# Changing a nanobody step by step against spider Dscam2

The target was Dscam2 (Down syndrome cell adhesion molecule-like protein) from Araneoidea spiders, possibly a single domain of it: MSSIGITLFNFILTFYLTGTCDINRKDARGPVFRMEPPSRVEFSNNSGSELRCSADGYPQPRLTWLTREGTPARDVPGLRYTRSDGTLVFSPFPRSEYRQDIHDAVYQCSASNPAGTILSREVHVRGGMDFIC

The starting binder was a 120-residue nanobody: QVQLVESGGGLVQAGGSLRLSCAASGSTLSKYKMGWYRQAPGKQREVVATSNPRGNTFYADSVKGRFTISRDNDKNTVDLQMNNLKPEDTADYYCRAKLVTWDSPSEEYWGQGTQVTVSS

The two are predicted to dock like this:
């Protein structure tokens, strides 16, 4: 309880309800993160890992994981994919499949609806570092 | 120790243009992820655009095609060119610098903001 976004959300809702019942885009509530991963995530190539991201808002915000390049993190078979719930998944992988641009990289979750767009904390991921000396 | 100062805000008619500038002192911006954020009265702060140290950019959907973020490492500035402005772009605009490293605490700095008002 206590982000600036949560406080402003209540203020905006109060504004829209005091005069009329208006169900168009003026009733939209901007995204607020419910869950963000920590700023550093390390995992073994044997186990993989997940970055969870969730947000509340109306309409329900669309979640997109962004790479360092600011573009959506596309699925890479056997290495990285996004679940429908907004989780970015790193699959277990053999040492020969290590890729620095996937497994030693910064990611960020974007949550967007018509009322606004917010970005999660930056998350530096290091996977499979135990076989790099 | 990075200090950020925004400038270029003001009053503009809908359809007009403004260029915001964020000047940094205390360190070079070349290693920082830079961003412009905005907050309208009664709304939460939202991202407008970001620029990574390698120059890659991200734009919120509401500003894509109208706004352009750019860096000038020689002048140690990050600018936001805002075209085809709309009343809903009215907000306080803030510059952010973020450095994320594996081995040390992250650094995050914000400017004090510059006001943009777009009249219809």
């Amino acid at each position: 309880m206590s982000s600036i976004g949560i406080t402003l959300f209540n203020f905006i809702l109060t504004f829209y309800l005091t005069g009329t019942c208006d169900i168009n885009r003026k009733d939209a509530r901007g995204p607020v993160f419910r869950m963000e991963p920590p700023s550093r995530v390390e995992f073994s190539n044997n186990s993989g890992s997940e970055l969870r991201c969730s947000a509340d808002g109306y309409p329900q915000p669309r979640l997109t994981w962004l790479t360092r390049e600011g573009t959506p993190a596309r699925d890479v078979p056997g290495l990285r994919y996004t679940r429908s719930d907004g989780t970015l998944v790193f699959s277990p992988f053999p040492r020969s499949e290590y890729r620095q641009d996937i497994h030693d990289a910064v990611y960020q979750c974007s949550a967007s609806n018509p009322a606004g767009t917010i970005l999660s904390r930056e998350v530096h991921v290091r996977g499979g570092m135990d076989f790099i000396c | 120790q990075v200090q950020l100062v925004e400038s270029g805000g003001g009053l503009v008619q809908a359809g007009g243009s403004l260029r915001l500038s964020c000047a940094a002192s205390g360190s070079t911006l070349s290693k920082y992820k830079m961003g412009w954020y905005r907050q309208a009265p009664g709304k939460q702060r939202e991202v407008v655009a970001t620029s990574n140290p390698r120059g890659n950019t991200f734009y919120a959907d509401s500003v894509k095609g109208r706004f352009t973020i750019s860096r000038d490492n020689d002048k140690n500035t990050v600018d936001l060119q805002m075209n085809n402005l709309k009343p809903e772009d009215t907000a306080d605009y803030y510059c952010r610098a973020k450095l994320v490293t594996w081995d040390s605490p992250s650094e995050e700095y914000w400017g004090q903001g510059t006001q943009v008002t777009v009249s219809s």

Residues are numbered sequentially along each chain, not by an antibody scheme. All structures and binding effects here were computed, not measured.

The site consisted mostly of target strands and adjoining loops. The binder's framework residue V47 paired its backbone with target T117. In CDR2, binder F58 rested on target L66 and L119, while its neighbours faced the target's R68–E69 loop. Binder K33, R96 and K98 formed salt bridges with target E122, and CDR3 continued toward target R40 and H124.

Each trial was compared with the current lead, initially the starting design. All changes were made in the binder.

## Trial 1: F58S/S104R

F58 packed against target L66 and L119, and S104 hydrogen-bonded through its backbone to target R40. The computed verdict on F58S/S104R was a probable large impairment.

The nanobody moved to a different pose, with S58 making no steady contact and R104 grazing target Q60 and P61. Losing the aromatic ring or bringing a positive charge near R40 could each have been responsible.

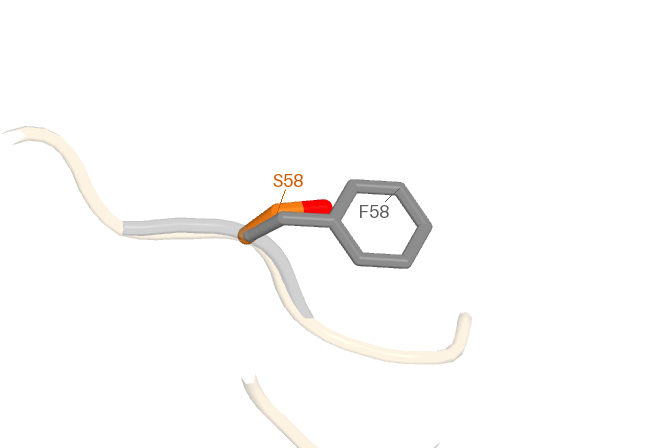
F58S, with the old binder laid onto the new pose and no target residue near enough to draw; close-ups show old side chains in gray, new ones in orange and target residues in blue. Only one of the repeated predictions is pictured each time, with dashes for its possible hydrogen bonds; the text counts only contacts that most of the models share.

## Trial 2: F58R/R96D

F58 covered the target's two leucines, and R96 formed a salt bridge with target E122. The F58R/R96D variant was predicted to bind far worse.

No reliable pose emerged. Both changes were plausible culprits: one put a charge on a hydrophobic patch, and the other set an acid against an acid.

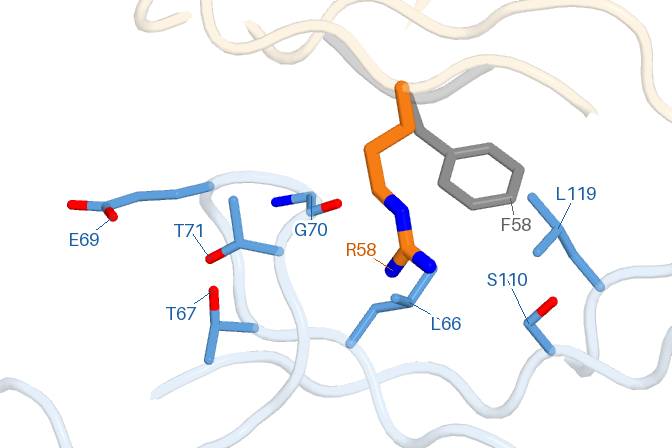
F58R laid onto the earlier pose, near target L66, G70 and L119.

## Trial 3: K98S

K98, in CDR3, lay against target E122 and formed a salt bridge with it. The predicted effect of K98S was to strengthen binding.

S98 hydrogen-bonded to E122, while binder K33 lost its salt bridge there. Three positive side chains may have crowded one glutamate, so that a small neutral donor fitted better. K98S entered the current lead.

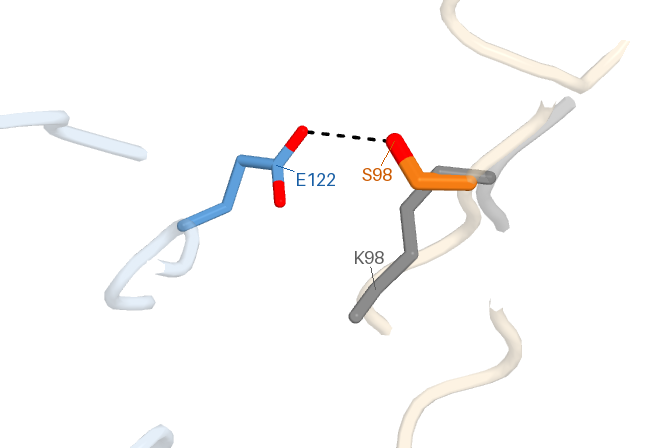
K98S beside target E122.

## Trial 4: T28S

T28, in CDR1, had no steady contact with the target. For T28S, the predicted strength of binding persisted.

S28 made no lasting contact either, so the missing methyl group probably had little to affect. The current lead kept T28.

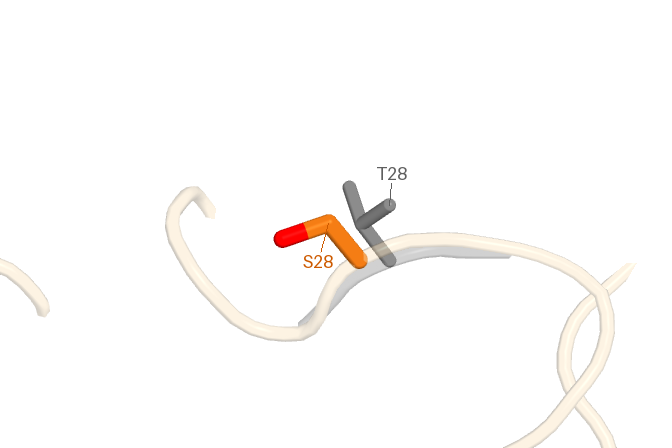
T28S, with no target residue near enough to draw.

## Trial 5: R96L/P105K

R96 still paired with target E122, and P105, in CDR3, only brushed target R40. R96L/P105K weakened the modelled interaction.

L96 had no steady contact, and K105 remained at the edge of R40. Binder K33 recovered its salt bridge and W102 reached target V41, but these gains evidently fell short. The cost may have come from losing R96's charge pair or the proline's rigidity.

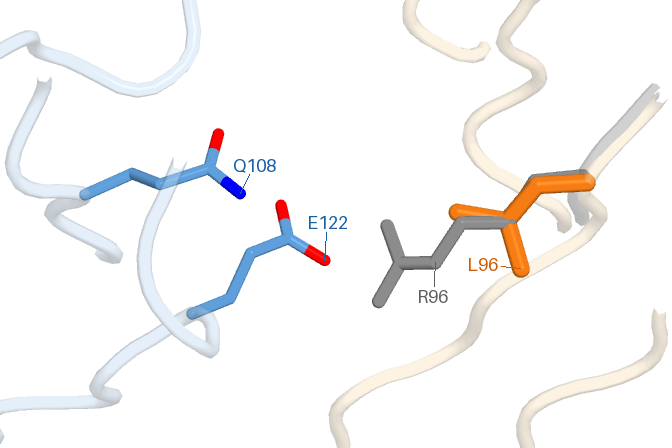
R96L near target Q108 and E122.

## Trial 6: P105T/S106L

P105 and S106 lightly touched target R40 and S39, respectively. The P105T/S106L variant was expected to lose much of its affinity.

It had no dependable pose. Such faint contacts could hardly explain that, so the changes may instead have disturbed the shape of CDR3.

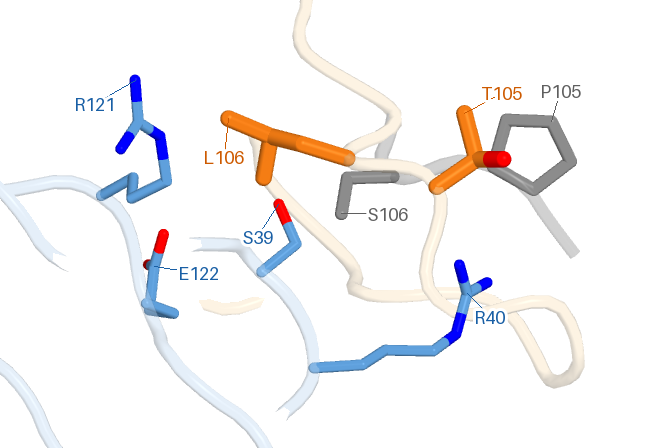
P105T/S106L laid onto the earlier pose, near target S39, R40, R121 and E122.

## Trial 7: N56S/V100L

N56, in CDR2, rested on target E69, and V100, in CDR3, on target E122. The calculation made N56S/V100L a probable improvement.

S56 stayed against E69 and added a hydrogen bond to its backbone. The longer L100 extended to target V123 and H124. Binder K33 also regained its salt bridge with E122, and V47 packed on target I118. Either change could have improved the fit, and both were carried forward.

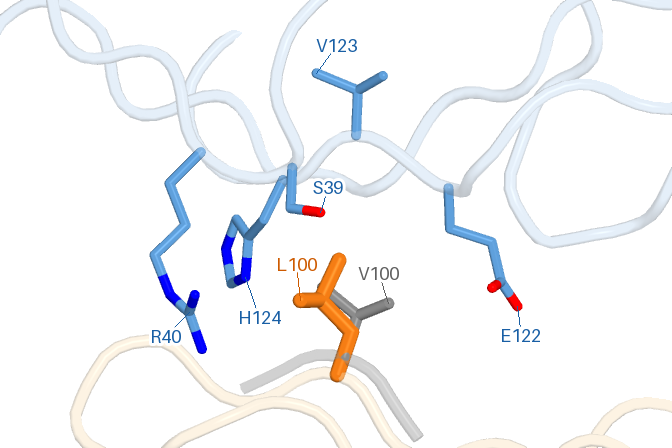
V100L among target R40, E122, V123 and H124.

## Trial 8: K33R/L100Y

K33, in CDR1, bonded to target Q108 and E122, while L100 lay across target E122, V123 and H124. The K33R/L100Y interface was computed to bind far worse.

R33 preserved the hydrogen bond and salt bridge, but Y100 only skimmed E122. This suggested that the ring did not fit where leucine had, although R33 may have contributed.

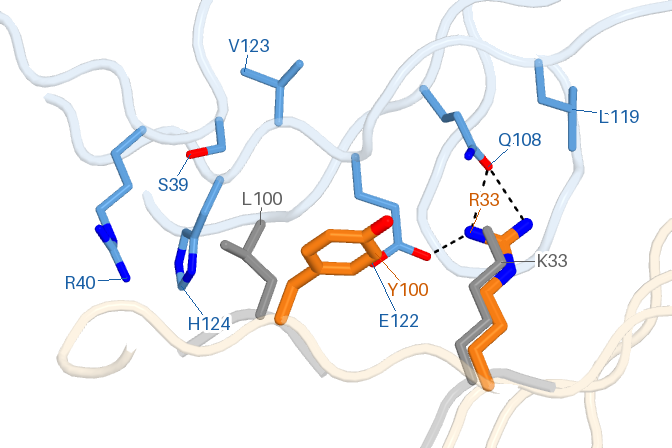
K33R/L100Y near target Q108, E122, V123 and H124.

## Trial 9: R96N/T101V

By now R96 had no steady target contact, while T101 hydrogen-bonded through its backbone to target R40. R96N/T101V left predicted binding about as it was.

N96 likewise stayed clear of the target, and V101 kept the bond. A backbone bond can survive a side-chain swap, especially between residues of similar shape. Neither change was kept.

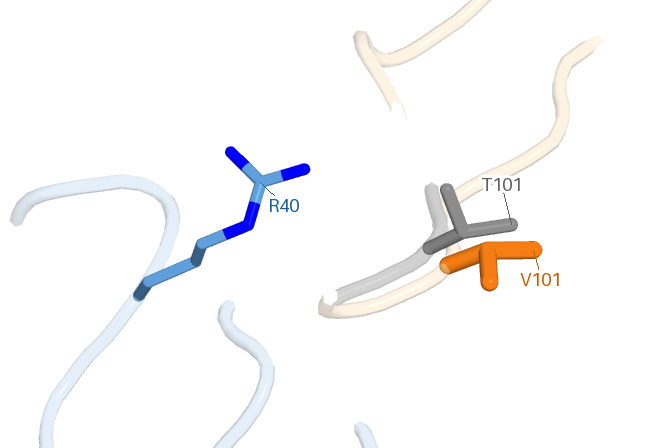
T101V beside target R40.

## Trial 10: T50W/P105R

T50, in CDR2, just reached target L119, and P105 just reached target R40. For T50W/P105R, the predicted strength of binding shrank sharply.

W50 packed on target G70, but binder V47 lost its contact with target I118, and S56 its bond to the E69 backbone. The bulky ring may have wedged the surfaces apart. R105, still marginal, also brought a like charge toward R40.

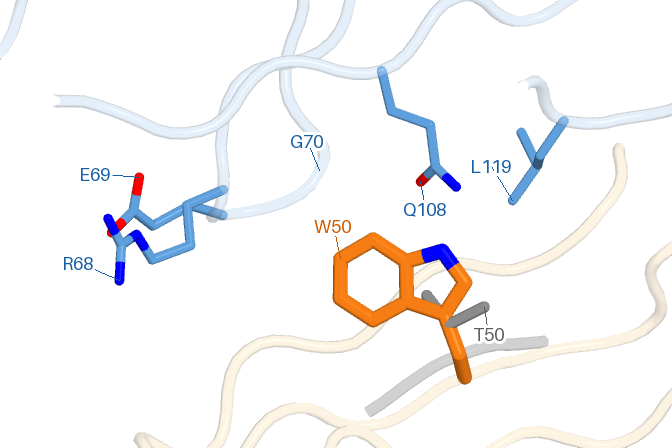
T50W near target E69, G70 and L119.

## Trial 11: T50I/W102Y

T50 sat at the edge of target L119. W102, in CDR3, spread over target R40, E42, H124 and R126 and made a backbone hydrogen bond to R40. T50I/W102Y greatly weakened the computed interaction.

The model found no trustworthy pose. Tyrosine may have been too small to replace tryptophan's broad surface, but an effect of I50 could not be excluded.

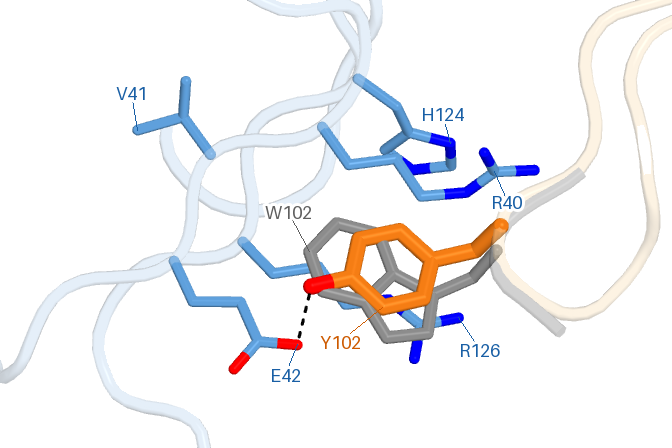
W102Y among target R40, E42, H124 and R126.

## Trial 12: R54M/S98A

R54, in CDR2, lay close to the similarly charged target R68, and S98 hydrogen-bonded to target E122. The R54M/S98A variant was predicted to suffer a large loss of affinity.

Its pose was uncertain. Alanine removed the hydroxyl that bonded to E122, and methionine removed a charge that may have suited nearby target E69 despite R68.

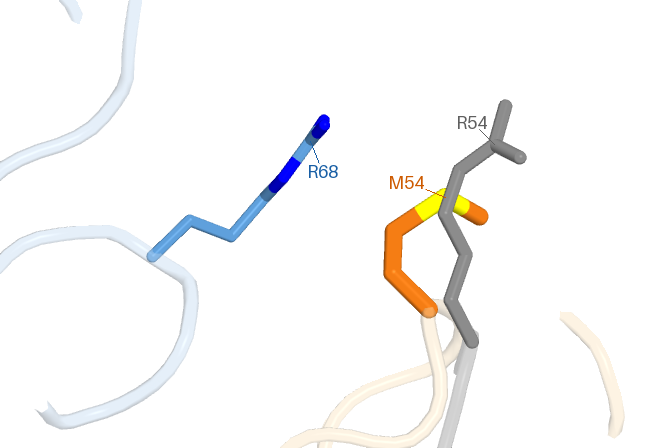
R54M laid onto the earlier pose, beside target R68.

## Trial 13: N52S/S106P

N52, in CDR2, hydrogen-bonded to the backbone of target R68, and S106 now grazed target R40. N52S/S106P came out of the modelling as a probable improvement.

S52 switched to target E69, hydrogen-bonding and packing there, and binder R54 also settled against E69. P106 only brushed target S39 and R40. The smaller serine may have let CDR2 seat more closely, and proline may have stiffened CDR3. Both joined the current lead.

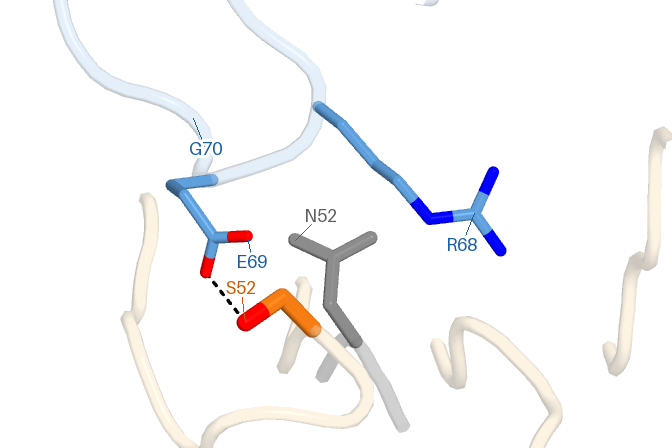
N52S beside target R68, E69 and G70.

## Trial 14: P53S/S104T

P53, in CDR2, made slight contact with target R68, and S104 bonded through its backbone to target R40. The P53S/S104T variant was expected to bind about as well as the current lead.

S53 had no steady contact, while T104 retained the backbone bond. Apparently neither original side chain was essential, but the changes were not adopted.

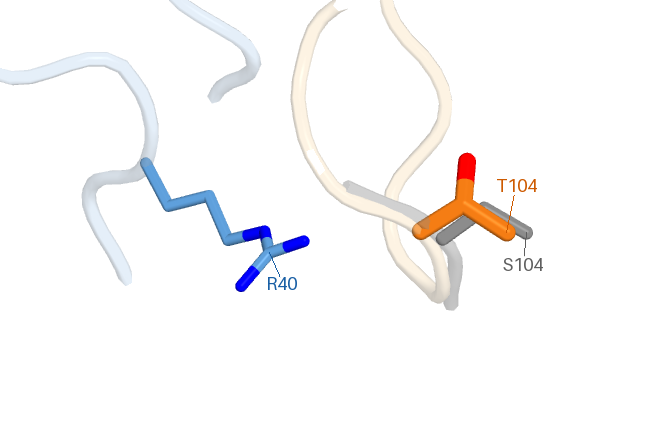
S104T beside target R40.

## Trial 15: R54H/L100S

R54 rested on target E69, and L100 now covered target V106, E122, V123 and H124. In the prediction, R54H/L100S weakened binding.

H54 added a hydrogen bond to E69, binder S56 shifted its bond from that residue's backbone to its side chain, and F58 reached target T117. S100, however, kept only E122. The lost hydrophobic packing, perhaps with the lost charge at 54, probably outweighed these gains.

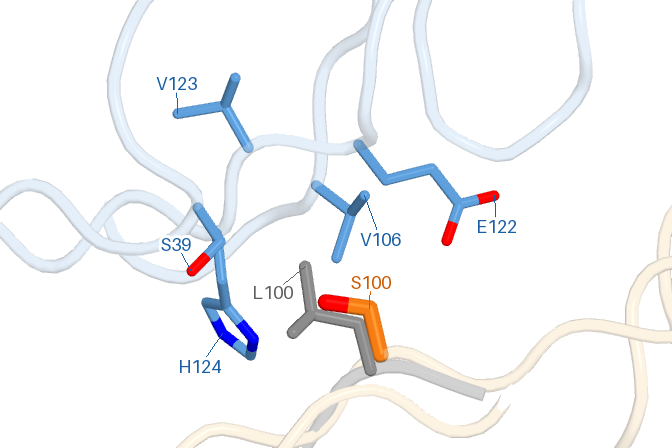
L100S near target V106, E122, V123 and H124.

## Trial 16: P53L/R54K

P53 skimmed target R68, and R54 packed against target E69. For P53L/R54K, the computed strength of binding held roughly steady.

Both contacts survived. Lysine, like arginine, offered a long, flexible, positive side chain beside the glutamate, which may explain the tolerance. The current lead was unchanged.

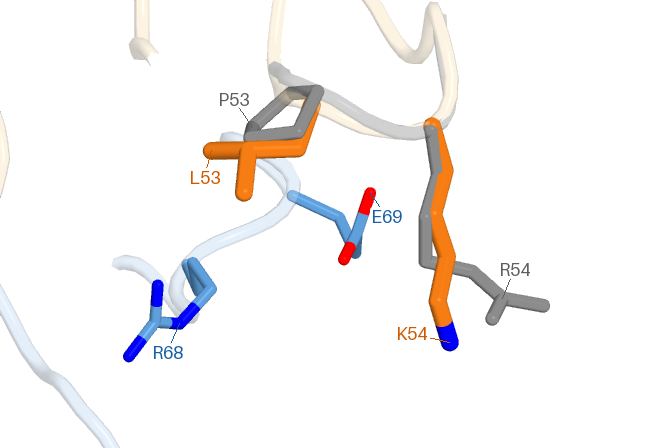
P53L/R54K beside target R68 and E69.

## Trial 17: R54W

R54 still lay against target E69. R54W severely weakened the predicted interaction.

W54 packed on both R68 and E69, and binder A60 reached target T117, while S56 traded its bond to the E69 backbone for one to the side chain. The added contacts did not explain the drop. This single change suggested that the loop preferred a flexible positive residue to a bulky neutral ring.

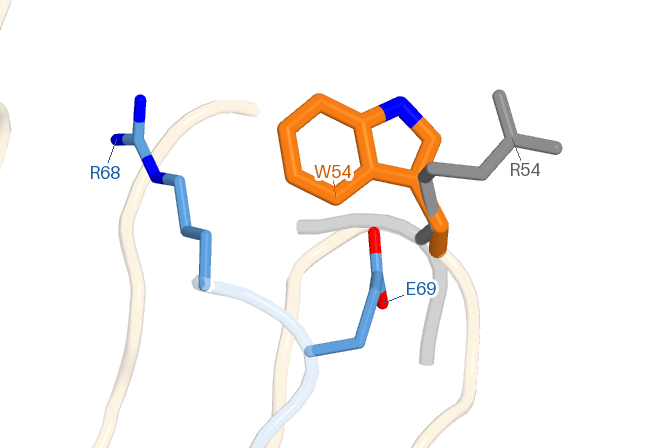
R54W beside target R68 and E69.

## The final design

The best design, from trial 13, carried N52S/N56S/K98S/V100L/S106P: QVQLVESGGGLVQAGGSLRLSCAASGSTLSKYKMGWYRQAPGKQREVVATSSPRGSTFYADSVKGRFTISRDNDKNTVDLQMNNLKPEDTADYYCRASLLTWDSPPEEYWGQGTQVTVSS

It was predicted to bind far better than the start, with a confidently modelled interface.

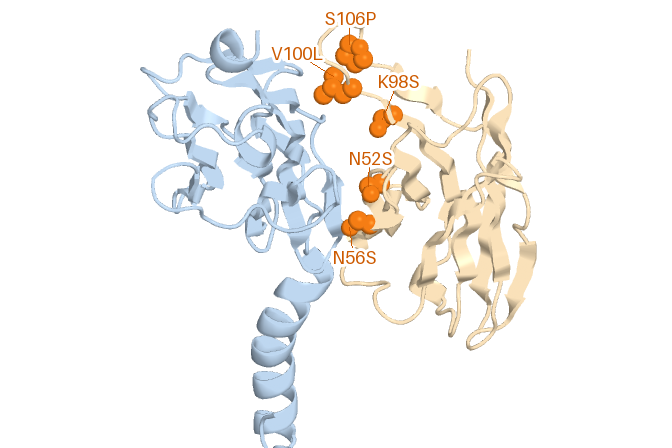
The final complex, with the target pale blue, the binder pale orange and the changed side chains as orange spheres.

## What this target wants from a binder

Around target E122, the predictions favored K33 with a small hydrogen-bonding serine at binder position 98, and leucine at 100 to reach target V106, V123 and H124. At target E69, they favored serines at 52 and 56 and arginine or lysine at 54.

They also favored keeping F58 on target L66 and L119, and W102 across target R40, E42, H124 and R126. Binder positions 101 and 104 held R40 through their backbones and tolerated conservative swaps. The framework contacts of binder E46 and V47 with target T117, and D61 with target R62, persisted but were never tested.

The predictions argued against tryptophan at 54 and, less directly, against larger residues at 50, tyrosine or serine at 100, and replacing F58, W102 or P105. Only K98S and R54W showed a clear effect on their own, so the other preferences rest on paired changes.